# Tuning a minibinder against a TIGR04076 family protein

The target was a TIGR04076 family protein, or possibly one domain of it: MAKCKITVLKTMLNQDLAKEYCQGVVGPCHVFHEGQEFVVGLEKPQEFCDWAWHDLLPYVTAFLAGGNFSGDIFDGWMKDDHKMIACCTDGIRPVVFEIERLV

The starting binder was an 81-residue helical miniprotein: GELELSEEDVKRIAKDANVTEELFRELVDAINEAQKNLNGEVDAYKLKAYEVIVEFGIENGLSASQVLMLAIGLRDWLARQ

The site centred on a helical stretch of the target, from His54 to Ala65. Loops flanked it, one carrying Leu42 and Glu43, the other running from Gly67 to Phe74. The binder met this largely hydrophobic surface with helices 3 and 4.

Nothing here was made or tested in a lab, so structures and outcomes alike are computed. Each mutant was built from, and compared with, the best design so far, called the baseline.

## 1. Q66L + R75L

Q66L + R75L was predicted to be severely damaging, and the model could no longer place the binder reliably. On helix 4, Gln66 had made no steady target contact, whereas Arg75 had rested against the target's His54 and Pro58 and hydrogen-bonded to its Asp55 backbone. A leucine side chain cannot form that bond, making R75L the likelier cause.

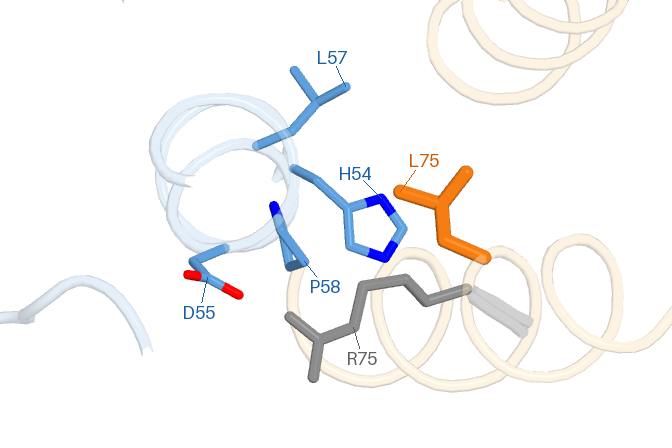
R75L laid onto the baseline pose near target His54, Asp55 and Pro58, with the old side chain gray, the new one orange and the target blue. Throughout, dashed lines are the polar contacts of just the one model drawn; only those that persist from model to model count as bonds in the text.

## 2. E4K

E4K left the modelled interaction about the same. The mutation reversed a charge near the binder's N-terminus, where neither side chain engaged the target. The baseline stayed.

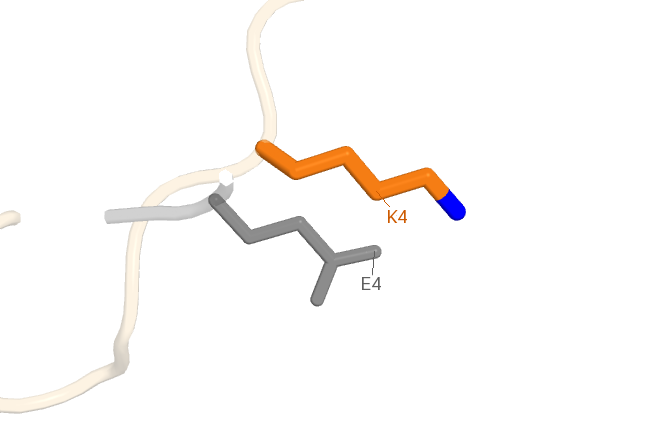
E4K, with no target residue close enough to draw.

## 3. L70F

L70F was predicted to be tolerated, with no real gain, and was not kept. Although position 70 lay on helix 4, neither leucine nor the larger phenylalanine made steady contact with the target.

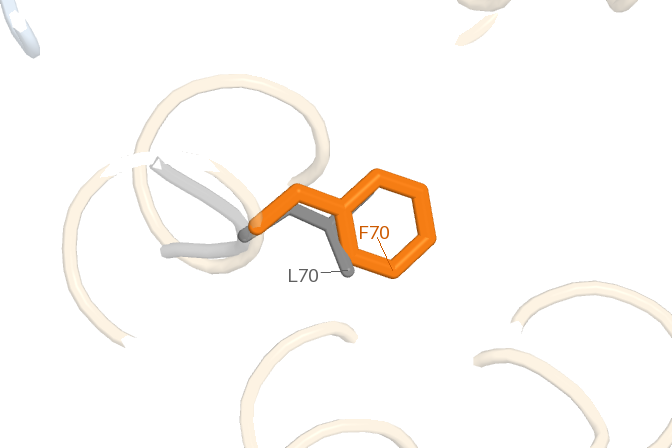
L70F, with no target residue within drawing range.

## 4. L68M

The L68M mutant was expected to be a weaker binder. The binder's Leu68 had nestled among the target's Pro58, Tyr59, Phe69 and Phe74. Methionine reached the same residues, and the binder's Ser65 even gained a hydrogen bond to target Asp72 and a contact with Phe74. The contacts did not explain the loss, but branched leucine may fit this pocket better than a flexible, linear chain.

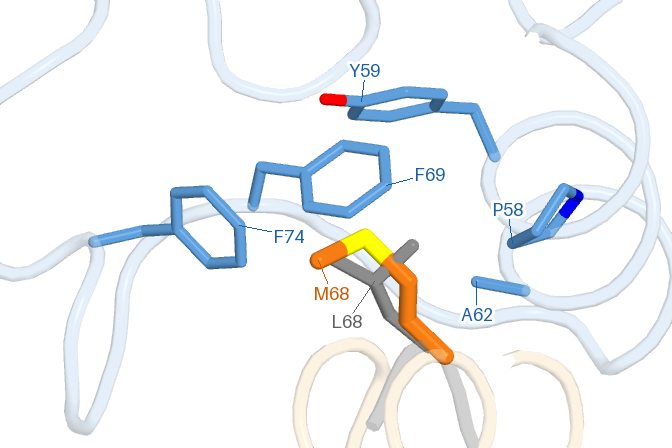
L68M among target Pro58, Tyr59, Phe69 and Phe74.

## 5. Y45L + I58K

With Y45L + I58K, the modelled interaction got stronger, and this pair on helix 3 became the baseline. Position 45 made no steady target contact before or after, while Lys58 lay against the target's Ala65 just as isoleucine had. Lysine can offer its carbon chain to a small nonpolar neighbour and leave its charge in water, which may suit the rim of an interface. This mutant alone could not assign the credit.

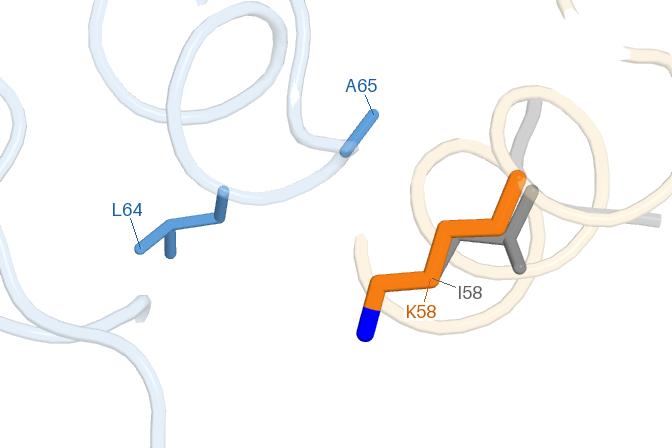
I58K beside target Leu64 and Ala65.

## 6. L68H + R75H

L68H + R75H made the binder far less likely to bind, by the model, which found no dependable docking position. Leu68 had filled the target's hydrophobic pocket, and Arg75 had been hydrogen-bonding to a backbone partner, now the target's His54. Histidine is probably too polar for the first role and too short for the second, so either mutation could have been responsible.

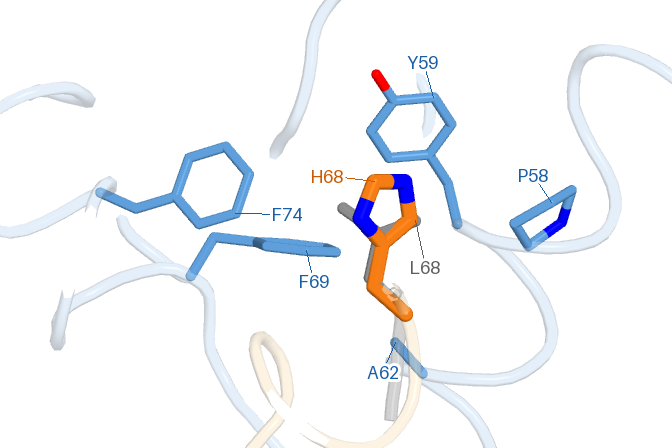
L68H with target Pro58, Tyr59, Phe69 and Phe74.

## 7. I53T + K58I

I53T + K58I was expected to hurt and was dropped. On helix 3, Thr53 still touched the target's Thr61, and the restored Ile58 still touched its Ala65. Farther away, the binder's Leu68 lost contact with target Phe69. Since Leu45 remained, the result hinted that Lys58 had been useful, though the smaller, more polar threonine might also have been at fault.

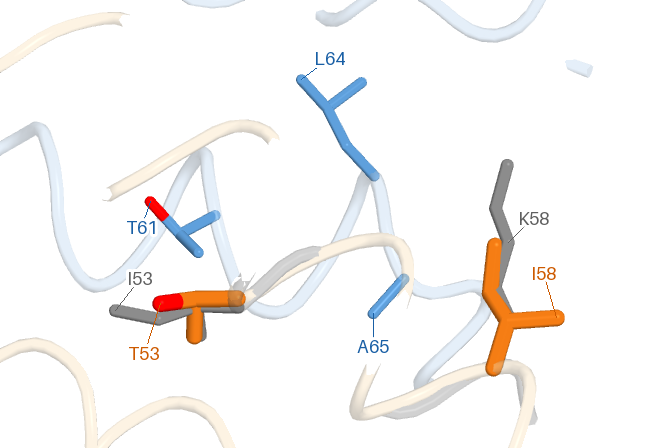
K58I and I53T near target Thr61, Leu64 and Ala65.

## 8. Y50F

Y50F was predicted to be advantageous and joined the baseline. The aromatic ring on helix 3 sat against the target's Leu42, Leu57 and Thr61 both before and after. Only the hydroxyl was removed, which suggests that this mostly nonpolar patch offered too little in return for partly shielding a polar group from water.

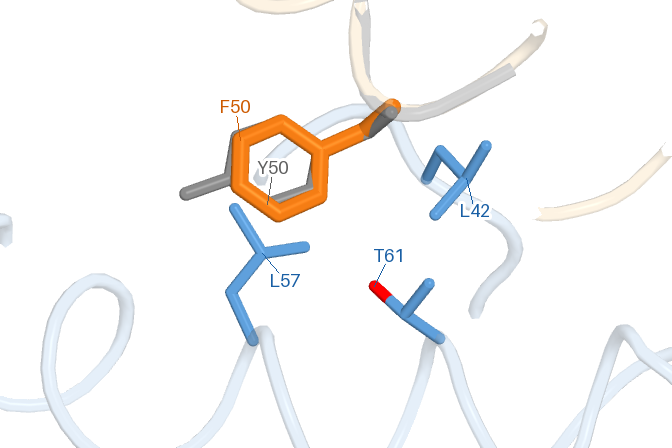
Y50F against target Leu42, Leu57 and Thr61.

## 9. I53Q + S65W

The modelled interaction got much weaker with I53Q + S65W. Isoleucine had leaned on the target's Thr61, which glutamine only grazed. At the start of helix 4, Trp65 kept serine's contacts with target Asp72 and Phe74 and added Ile73. That extra reach did not rescue the pair. The bulky ring may have crowded the loop, or the looser fit at Thr61 may have been costly.

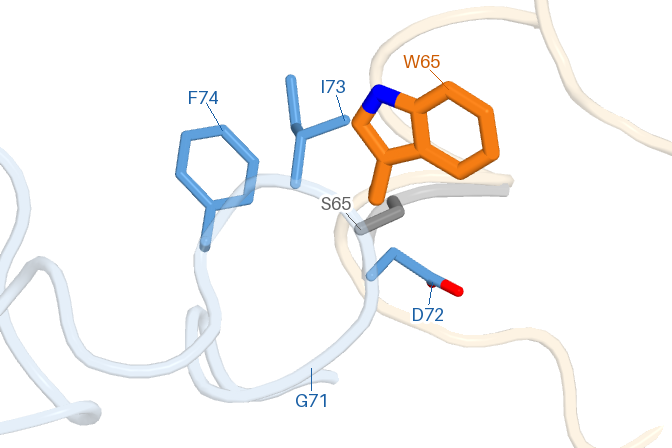
S65W beside target Gly71, Asp72, Ile73 and Phe74.

## 10. K58L + I72V

K58L + I72V was expected to give a much weaker binder. Leu58 still met the target's Ala65 and Val72 still met its Pro58, although the binder's Leu68 slipped away from target Phe69. Such similar contacts hardly explained so large a drop. Valine may have covered the proline less fully, and this was another predicted loss in which a hydrophobic residue replaced Lys58.

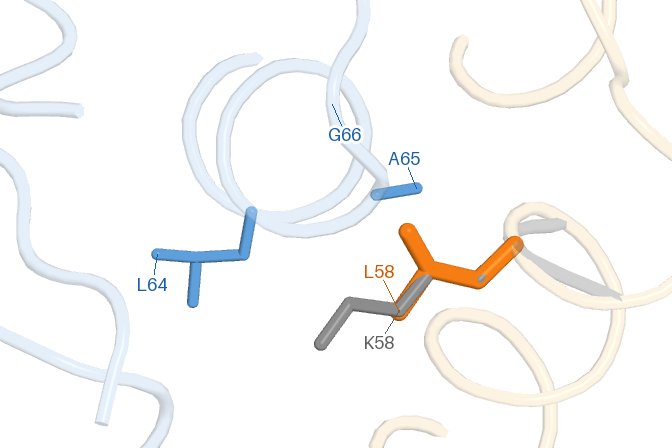
K58L near target Leu64, Ala65 and Gly66.

## 11. S63D + A64Y

S63D + A64Y was predicted to be very damaging. Ser63, in the loop before helix 4, had only brushed the target's Asp72, and aspartate brought a second negative charge up against it. Ala64 had tucked against target Gly67, Asn68 and Phe69. Tyrosine lost Asn68 and spread to Ala62, Phe63, Phe74 and Met84. Charge repulsion and an oversized ring were both plausible causes.

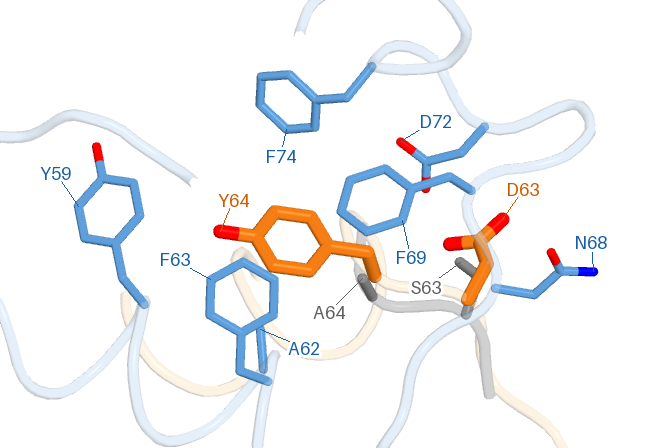
A64Y and S63D with target Ala62, Phe63, Asn68, Phe69, Asp72 and Phe74.

## 12. L68Y + A71M

By the model, L68Y + A71M was much less likely to bind. Tyr68 kept leucine's contacts except the target's Phe69. Met71, like alanine, touched target Pro58 and Thr61, and also reached Leu57. The binder gained a hydrogen bond from Ser65 to the target's Gly71 backbone and a contact from Met69 to its Ile73, but Phe50, Ile53 and Val54 all lost target Thr61. The larger side chains on helix 4 seemed to have levered helix 3 away from that residue.

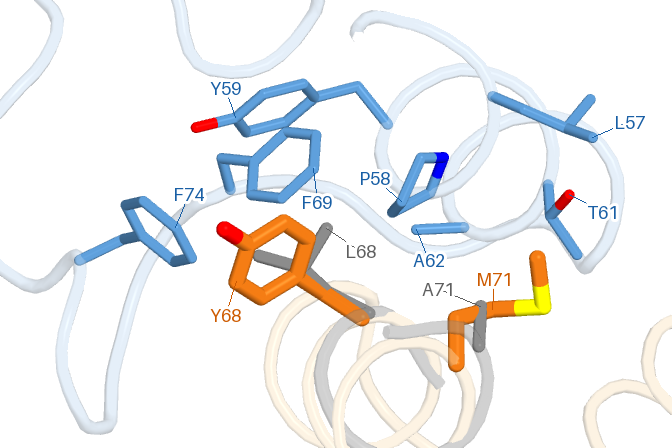
L68Y and A71M among target Leu57, Pro58, Tyr59, Thr61, Phe69 and Phe74.

## 13. L23F + M69F

The L23F + M69F mutant was expected to be a stronger binder and became the baseline. Position 23, on helix 2, stayed clear of the target. On helix 4, Met69 had lacked a steady partner, but phenylalanine reached the target's Ile73. That hydrophobic contact was the most direct explanation, though L23F may have helped within the fold. The binder's Leu68 again lost target Phe69, so that contact appeared dispensable.

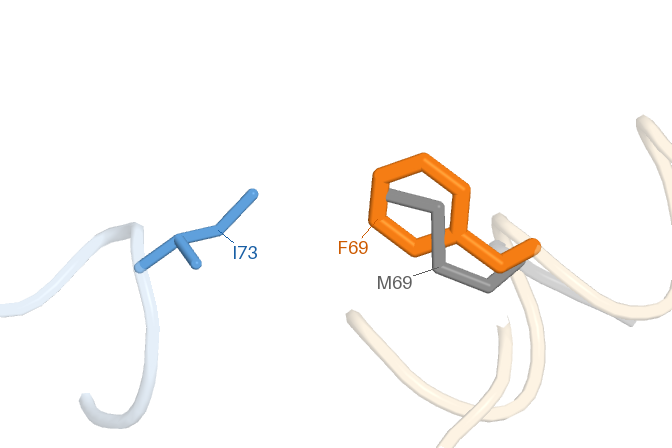
M69F next to target Ile73.

## 14. A64N + S65R

A64N + S65R was expected to hurt badly, leaving the binder's placement uncertain. Ala64 had fitted closely against the target's Gly67, Asn68 and Phe69, while Ser65 had hydrogen-bonded to its Asp72 and touched Phe74. Arginine might look like a natural partner for aspartate, but both replacements were larger, and this corner probably lacked room.

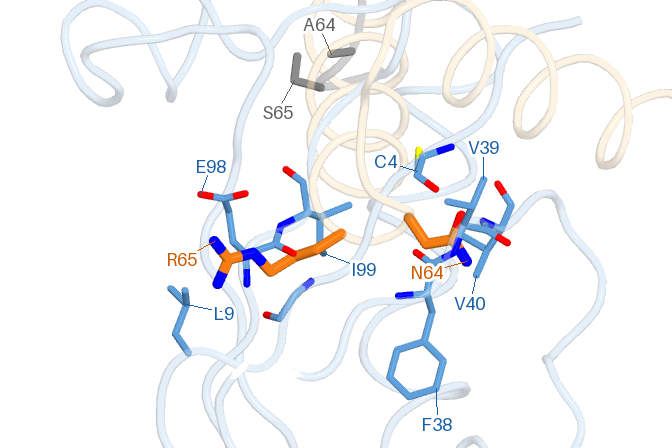
A64N and S65R laid onto the baseline pose, with target residues including Cys4, Phe38, Val40 and Glu98.

## 15. E4K + I53T

E4K + I53T made no appreciable difference to predicted binding, and the baseline stayed. Lys4 remained out of contact. Thr53 kept isoleucine's contact with the target's Thr61, although the binder's Phe50 lost its own. As E4K alone had been neutral, threonine appeared acceptable here. That pointed to K58I as the problem in mutant 7, albeit on a different baseline.

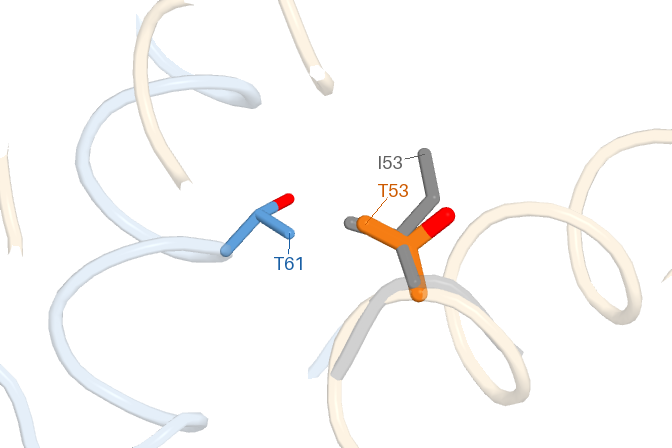
I53T beside target Thr61.

## 16. K15R

The modelled interaction was essentially unchanged by K15R, which was not adopted. The swap preserved a positive charge on helix 1, where neither residue engaged the target. The binder's Val54 lost contact with target Ala65 at no evident cost.

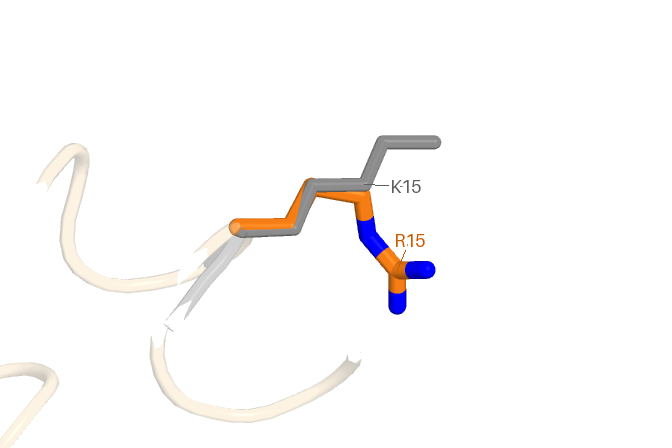
K15R, with no target residue near enough to show.

## 17. A71K + R75K

A71K + R75K was predicted to be highly damaging, and no trustworthy binding arrangement emerged. Ala71 had sat close against the target's Pro58 and Thr61, an awkward place for a long, charged chain. Lys75 preserved arginine's charge but lacked the flat guanidinium group suited to lying along target His54 and bonding to its backbone. Either mutation could have dislodged helix 4.

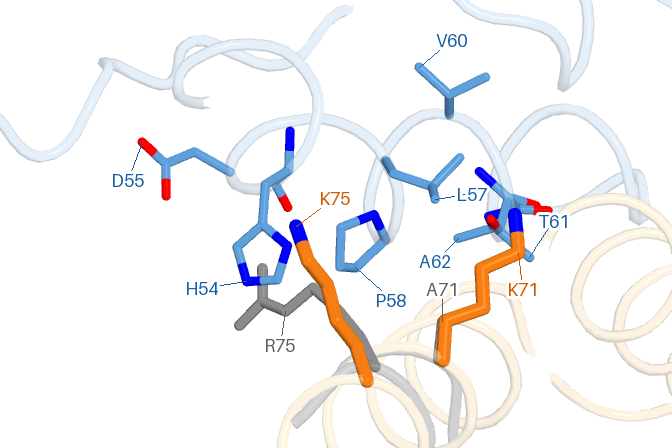
R75K and A71K laid onto the baseline pose near target His54, Asp55, Pro58 and Thr61.

## What this target wants

The best design was mutant 13, which had a confidently modelled interface and was expected to be a much stronger binder than the start.

It carried L23F + Y45L + Y50F + I58K + M69F: GELELSEEDVKRIAKDANVTEEFFRELVDAINEAQKNLNGEVDALKLKAFEVIVEFGKENGLSASQVLFLAIGLRDWLARQ

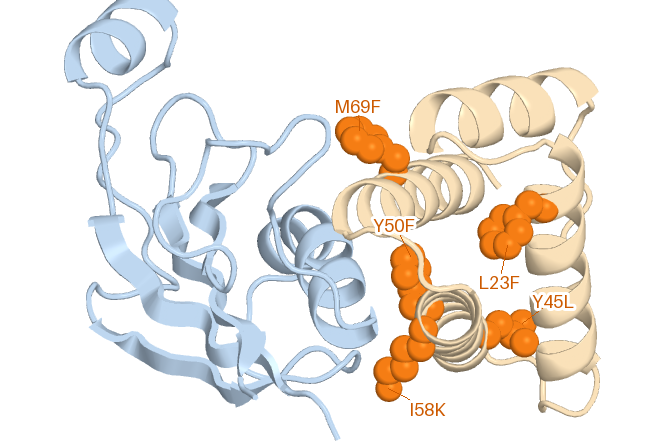
The final complex, with the target pale blue, the binder pale orange and the side chains that differ from the start as orange spheres.

The predictions favored a snug, hydrophobic centre. On the binder's helix 4, that meant leucine at 68, in preference to methionine, against the target's Pro58, Tyr59 and Phe74. On helix 3, it meant phenylalanine rather than tyrosine at 50, against target Leu42 and Leu57. Position 53 accepted isoleucine or threonine. The binder's Leu47, Glu51, Val54 and Val67 also lined the interface but were never varied.

The remaining preferences rested on paired mutations and were less certain. The model favored small residues where the binder came closest: alanine at 64 and 71, and serine at 63 and 65, both finally hydrogen-bonded to target Asp72. Around the rim, it favored Lys58 beside target Ala65, Phe69 on target Ile73, Ile72 on target Pro58, and Arg75 at the target's His54 backbone.

The changes to avoid, by these predictions, were extra bulk at binder positions 64, 65 and 71, a polar ring at 68, a negative charge beside target Asp72, and the loss of Arg75. Reaching more target residues did not by itself improve the predicted binding.